Interviewer: Which surface of the target does this binder cover?

Designer: A stretch of strands and neighbouring loops on a cadherin domain of human Cadherin-23, where arginines and histidines lie among aromatic rings and an exposed proline. All structures and outcomes here come from comparing computed predictions, and none is measured.

Interviewer: The target sequence is: LQSSYEASVPEDIPEGHSILQLKATDADEGEFGRVWYRILHGNHGNNFRIHVSNGLLMRGPRPLDRERNSSHVLIVEAYNHDLGPMRSSVRVIVYVEDINDEAPVF

The starting 77-residue minibinder is: SIYKRKAKKAERKFKKFVKENEKKLSGKELVHELYDEFYGMDNFSVEYDKKKNTLTLDVAFEGDGTLYVFTTPVKQQ

Structure prediction before any mutation:
Amino acid sequence: LQSSYEASVPEDIPEGHSILQLKATDADEGEFGRVWYRILHGNHGNNFRIHVSNGLLMRGPRPLDRERNSSHVLIVEAYNHDLGPMRSSVRVIVYVEDINDEAPVF
Amino acid sequence: SIYKRKAKKAERKFKKFVKENEKKLSGKELVHELYDEFYGMDNFSVEYDKKKNTLTLDVAFEGDGTLYVFTTPVKQQ
């Protein structure tokens, strides 16, 4: 079980592109369908989205802007009703990298 | 319960939005717009299934142990 996650993505990452697969493994190692995920904090700009049942963090509908935010700190909560009303959360830090715009050389 | 009523409201908004826009937006564009339309709602996700040409809204609420799942077809031109 990780207490925090980190990822780096290019500033121009396309909408819907996968960033990080989250899994709440301490309470239930085998049952993705019993764990629900949400972004509790850090998504004020609507730059990220997470799938409720599979935990895949993706680029949301609004683009990243490194000049505005070179990193985003998200708090993702997992909830598992079948194991009681237990909640856990993890910190996810997404770093926004400069776009390398070098033209290819023949 | 209040959560069932909230889920029904979300379902109506979802299906209305799809019906109003399905002829002018692709499935991917509908997903994009739906994430803007539902921004600020507790816990949801939207997926487009290209094989079935359907959109699915998943909704969960804090304090409720139910995952509400609503699927609607996309009727393209």

We'll compare each mutant with the best design so far, the parent. Take F44Y with G65P. The binder's F44, in strand 1, grazes target I50 and V52, and its loop residue G65 grazes target W36 and H81. Does affinity go up or down?

Designer: Neither direction, the prediction suggests. Y44 keeps the same light touch, while P65 rests on target H81 and makes a backbone hydrogen bond to R34. Binder N43 loses its contacts with target Y37 and V52, perhaps cancelling any benefit. The parent stays.

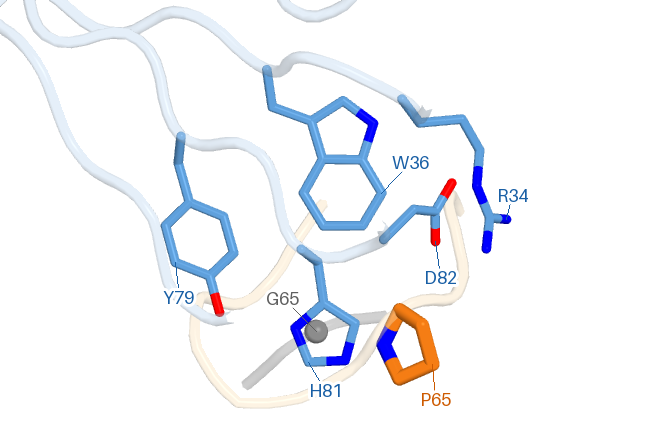
G65P near target R34, W36 and H81, with the old side chain gray, the new one orange and target residues blue. Here and below, any dashes link polar atoms that lie close in one sampled model; only those that persist from model to model count as bonds in the text.

Interviewer: Binder Y35, in helix 2, lies against target R49 and P61. Is Y35W a gain or a loss?

Designer: A predicted loss. The mutant can't be placed reliably, so I can only infer that the larger ring fits this spot poorly.

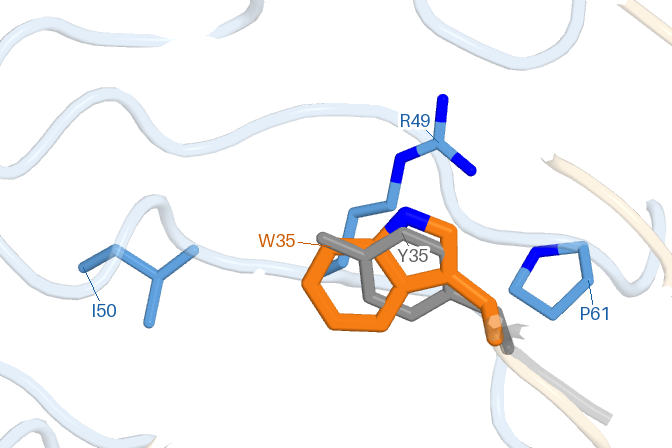
Y35W beside target R49, I50 and P61.

Interviewer: F44V shrinks the ring that grazes target I50 and V52, and D64L changes a binder loop residue with no steady contact. Does the pair damage the interface?

Designer: Yes, predicted binding suffers greatly. There is no dependable pose to explain it, and neither substitution can be blamed separately.

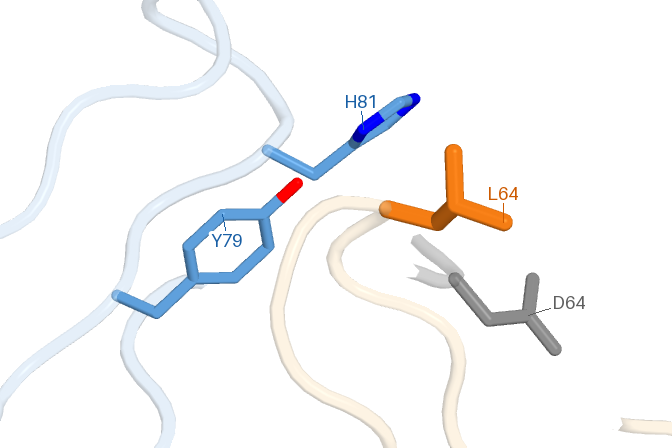
D64L, overlaid on the parent's pose, near target Y79 and H81.

Interviewer: Characterise the outcome of D64F alone, at that same unengaged loop position.

Designer: Essentially unchanged binding, as modelled. F64 brushes target W36 and Y79. Binder Y39 gains packing against target H44, while binder E62 loses it against R87. The ring seems to bury too little to matter, and it isn't kept.

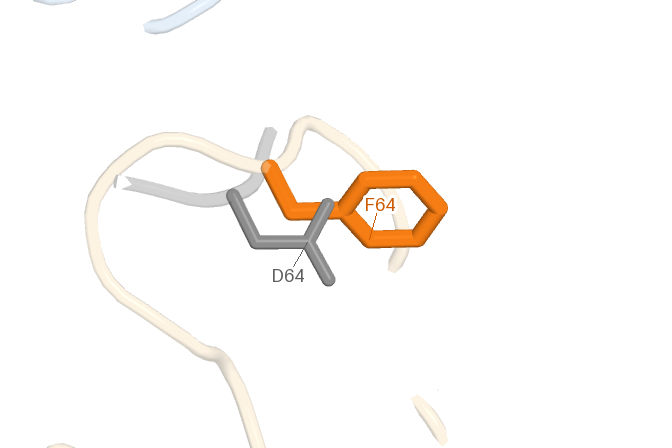
D64F, with no target residue close enough to be drawn.

Interviewer: Binder E47, in strand 1, leans on target H51 and hydrogen-bonds to it. Which way does E47S push affinity?

Designer: Down, by prediction, and the pose becomes uncertain. Serine is short and uncharged, so it probably partners the histidine less well.

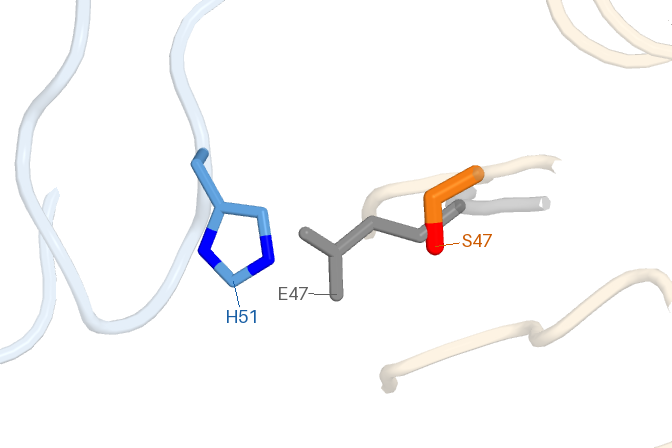
E47S beside target H51.

Interviewer: Y35E replaces the binder's ring against target R49 and P61 with an acid. Gain or loss?

Designer: A large computed loss, with no settled pose. Glutamate could in principle pair with arginine, but it lacks the flat face that likely covers the proline.

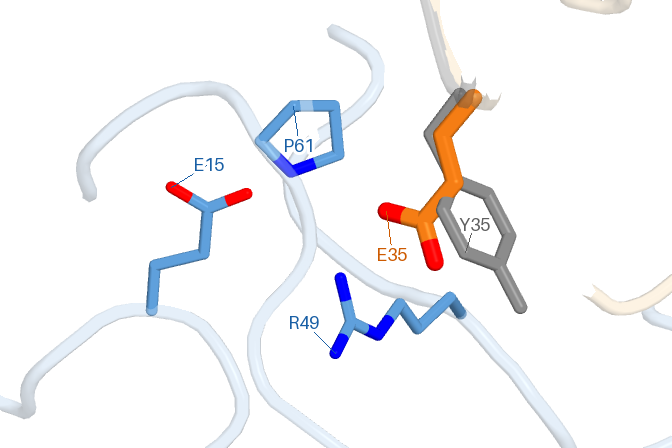
Y35E, overlaid on the parent's pose, near target E15, R49 and P61.

Interviewer: The binder's loop residue E62 forms a salt bridge with target R38 and touches R87. Does E62P harm the interface?

Designer: No, binding is predicted to benefit, and this becomes the parent. P62 nestles against target R38 and Y79. Binder D42 takes up a salt bridge with R38, and the backbone of binder A60 hydrogen-bonds to Y79. Binder N43 lets go of target Y37 and V52, and binder D58 also leaves V52. Proline may hold the loop in a shape that makes this trade worthwhile.

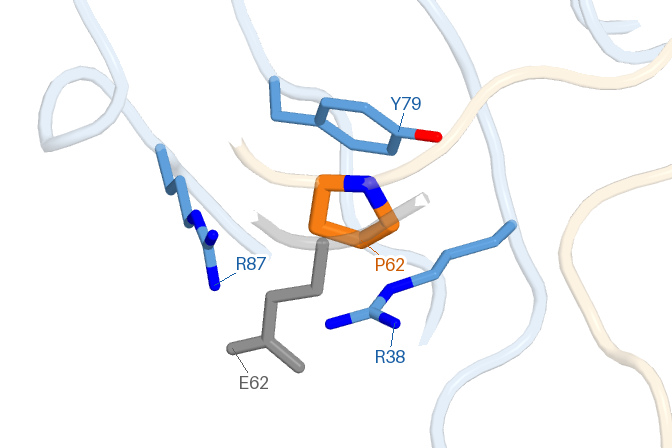
E62P among target R38, Y79 and R87.

Interviewer: Binder S45, in strand 1, touches target H51 and hydrogen-bonds to the backbone of V52. Describe the outcome of S45W.

Designer: Severely impaired binding in the prediction, without a trustworthy pose. Tryptophan removes the hydroxyl and probably crowds a place where the chains run close.

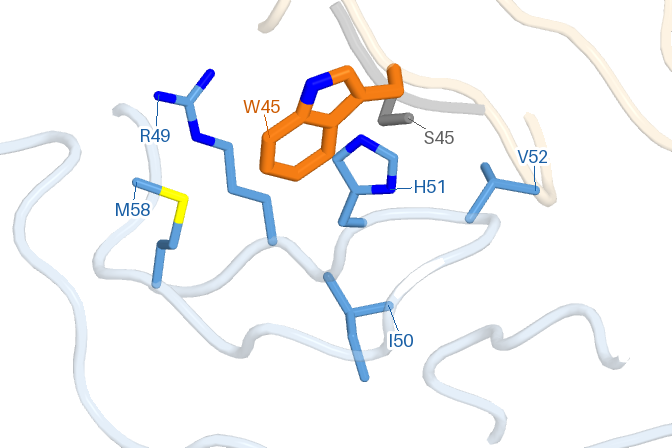
S45W near target I50, H51 and V52.

Interviewer: Binder Y35 still covers target R49 and P61, and its backbone now hydrogen-bonds to N46. Binder P62 meets target R38 and Y79. Do Y35T and P62T together raise or lower affinity?

Designer: They lower predicted affinity sharply, leaving the placement unclear. Both packing sites change, so this mutant can't separate their effects.

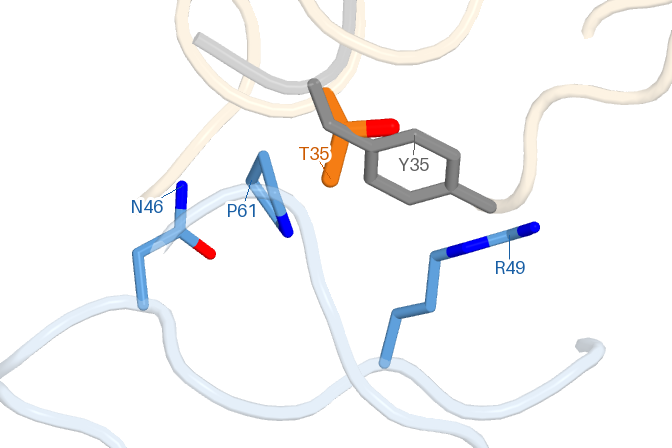
Y35T near target N46, R49 and P61.

Interviewer: Is Y35T alone, facing target R49 and P61, a gain or a loss?

Designer: A large predicted loss, again without a reliable pose, so this substitution is enough to do the damage. Threonine probably can't span the surface that tyrosine covers.

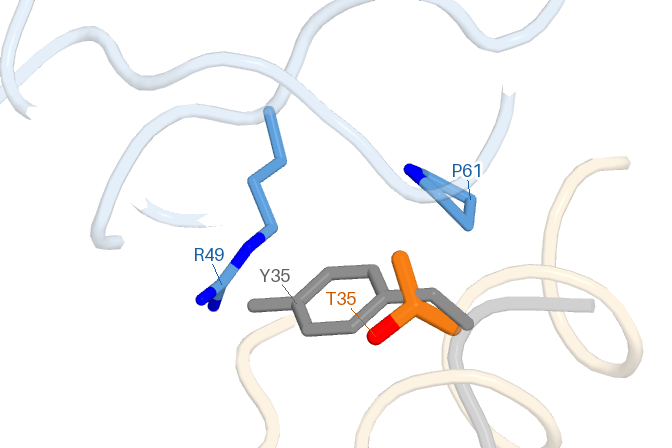
Y35T beside target R49 and P61.

Interviewer: Y35Q puts a longer polar side chain in place of that same ring. Does it hurt the interface?

Designer: Yes, modelled binding suffers badly, and no clear arrangement emerges. Length apparently can't stand in for the ring.

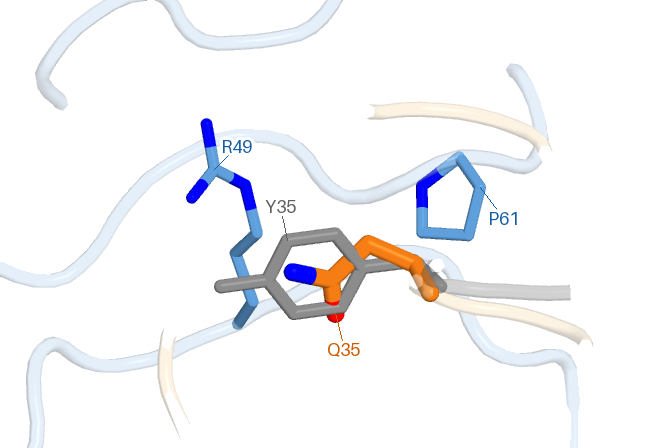
Y35Q beside target R49 and P61.

Interviewer: Characterise Y35D with S45F, changing both that tyrosine and the binder's serine against target H51 and V52.

Designer: Greatly impaired binding is predicted, with the pose unresolved. Other substitutions at each position cost on their own, so either or both could be responsible.

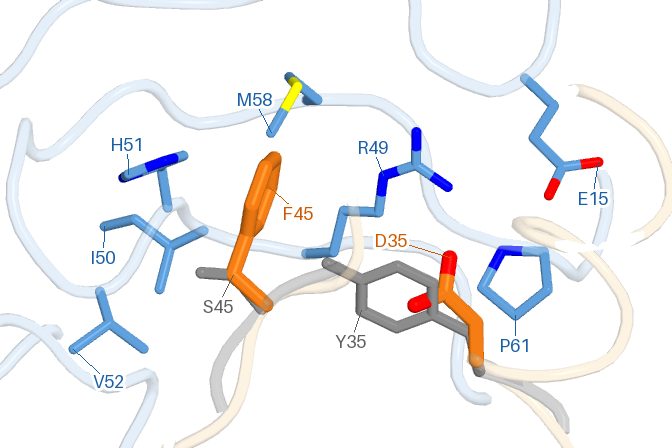
S45F and Y35D, overlaid on the parent's pose, near target R49, H51, V52 and P61.

Interviewer: Now Y35P with D64A. In this parent, Y35 covers target R49 and P61, and D64 skims W36 and H81. Up or down?

Designer: Far down, as computed, with no pose to trust. Proline removes the ring and may distort helix 2. That makes it my suspect, though D64A isn't tested separately.

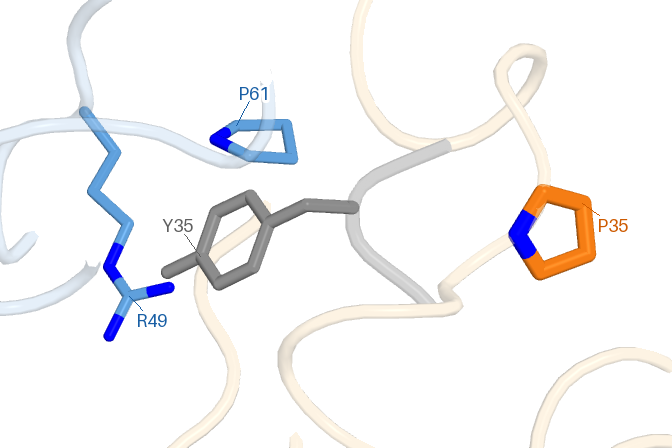
Y35P, overlaid on the parent's pose, near target R49 and P61.

Interviewer: Binder H32, in helix 2, hydrogen-bonds to target E15 and lies against E15 and P61. The binder's loop residue D42 touches target R38 and pairs with its charge. Is H32D with D42A a gain or a loss?

Designer: A heavy predicted loss, and the new contacts can't be read. D32 may repel E15, and A42 can't form the salt bridge, but their shares are unknown.

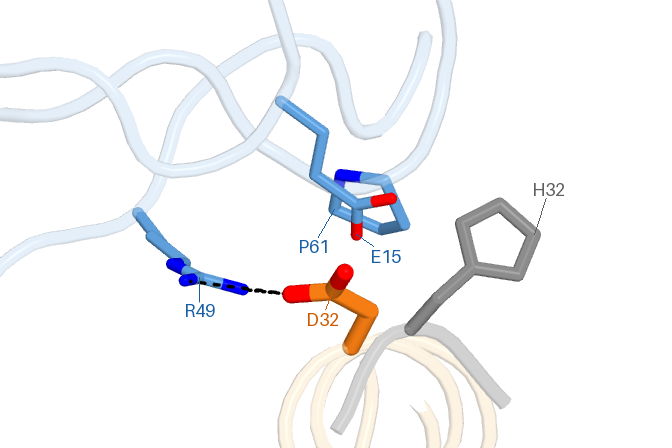
H32D near target E15, R49 and P61.

Interviewer: F44Y returns, at the light contact with target I50 and V52, alongside P62E, which replaces the proline against target R38 and Y79. Is the interface damaged?

Designer: Yes, binding is expected to suffer. Y44 makes the same slight contacts. E62 forms salt bridges with target R38 and R87, and binder N43 gains contacts with R38 and Y79, but binder A60 loses its hydrogen bond to Y79. Since F44Y appeared earlier in a neutral pair, losing proline is the likelier cause, despite the added salt bridges.

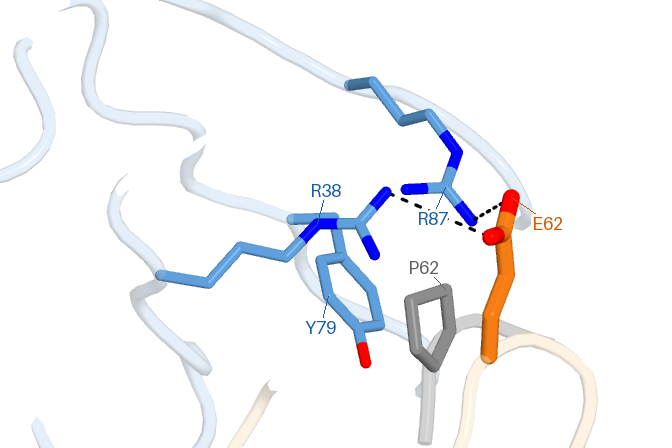
P62E among target R38, Y79 and R87.

Interviewer: Binder D36, in helix 2, forms a salt bridge with target R62, while binder D64 skims target W36 and H81. Characterise D36F with D64G.

Designer: Greatly improved binding, by prediction, and both are carried forward. F36 lies across target P61 and R62, G64 just brushes H81, and binder D58 regains contact with target V52. The ring plausibly extends the packing around P61, but glycine may also relax the loop, so the credit belongs to the pair.

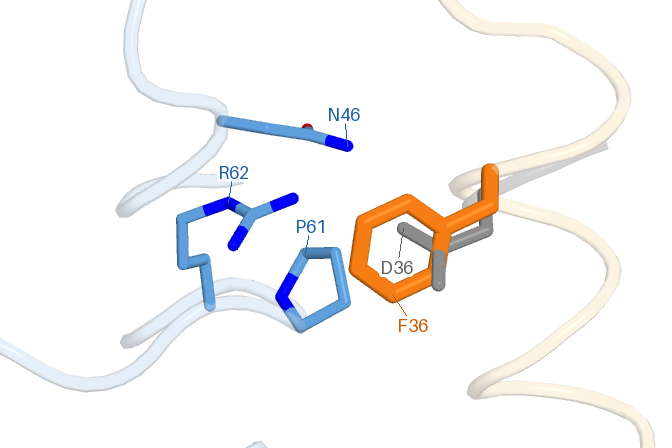
D36F near target N46, P61 and R62.

Interviewer: Binder F44 still only grazes target I50 and V52. Does F44R move affinity up or down?

Designer: Steeply down in the prediction, with no convincing pose. Such faint contacts don't explain that. The ring may support the binder's own fold, where a charge would sit badly.

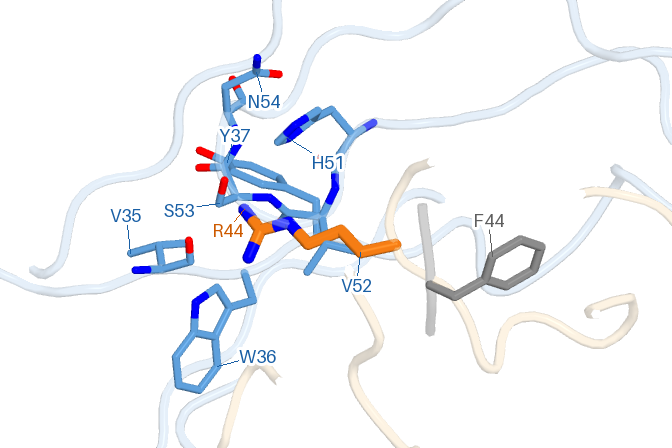
F44R, overlaid on the parent's pose, near target Y37, H51 and V52.

Interviewer: Binder D58, in strand 2, rests against target V52. Is D58E a gain or a loss?

Designer: A predicted gain, and it joins the parent. E58 hydrogen-bonds to both the backbone and the side chain of target S53. The extra methylene probably brings the same charge within reach.

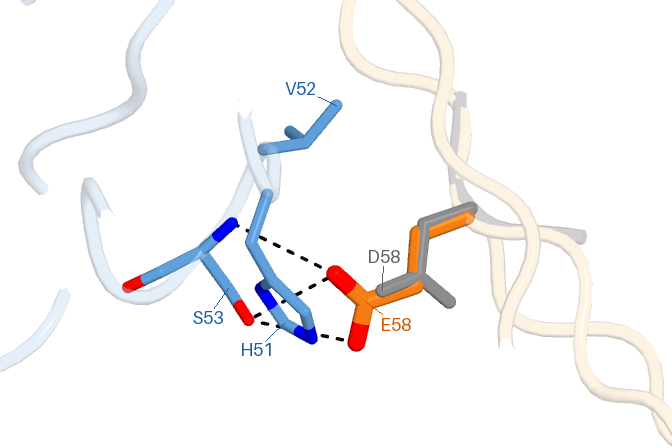
D58E near target H51, V52 and S53.

Interviewer: In this parent, E47 simply leans on target H51. Does E47D damage the interface?

Designer: No, predicted binding holds about level, and the parent stays. D47 hydrogen-bonds to H51. Given the result with serine, the acidic group seems to matter more than its exact reach.

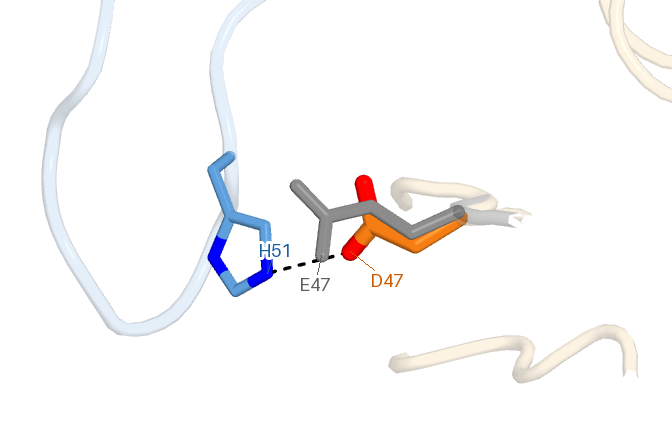
E47D beside target H51.

Interviewer: Which design comes out best overall?

Designer: The one carrying D36F, D58E, E62P and D64G, which has a confidently modelled interface and is predicted to bind far better than the start. Its sequence is: SIYKRKAKKAERKFKKFVKENEKKLSGKELVHELYFEFYGMDNFSVEYDKKKNTLTLEVAFPGGGTLYVFTTPVKQQ

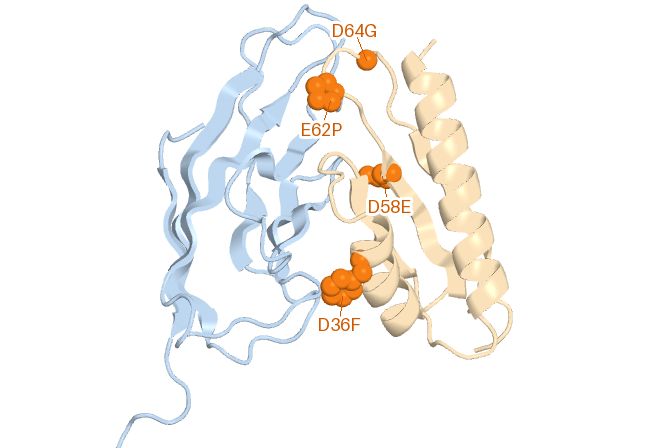
The final complex, with the target pale blue, the binder pale orange and side chains that differ from the start as orange spheres.

Interviewer: What does this target want from a binder?

Designer: The predictions favor rings on helix 2 around target P61. Binder H32 also hydrogen-bonds to target E15, Y35 covers target R49, and F36, which arrived together with G64, covers target R62. Tyrosine at 35 outperforms every replacement tried, even tryptophan. Nearby, binder Y39 holds target H44 and N46.

Along target H51 to S53, they favor polar binder residues of suitable size: a small serine at 45, either acid at 47, and glutamate over aspartate at 58. At target W36, R38 and Y79, they favor loop packing from binder A60, P62 and L67, with D42 supplying the salt bridge.

They argue against bulk at binder position 45, serine at 47 and arginine at 44, where an aromatic ring looks safest. They also caution against answering every target arginine with an acid, since the best design meets several of them with a ring.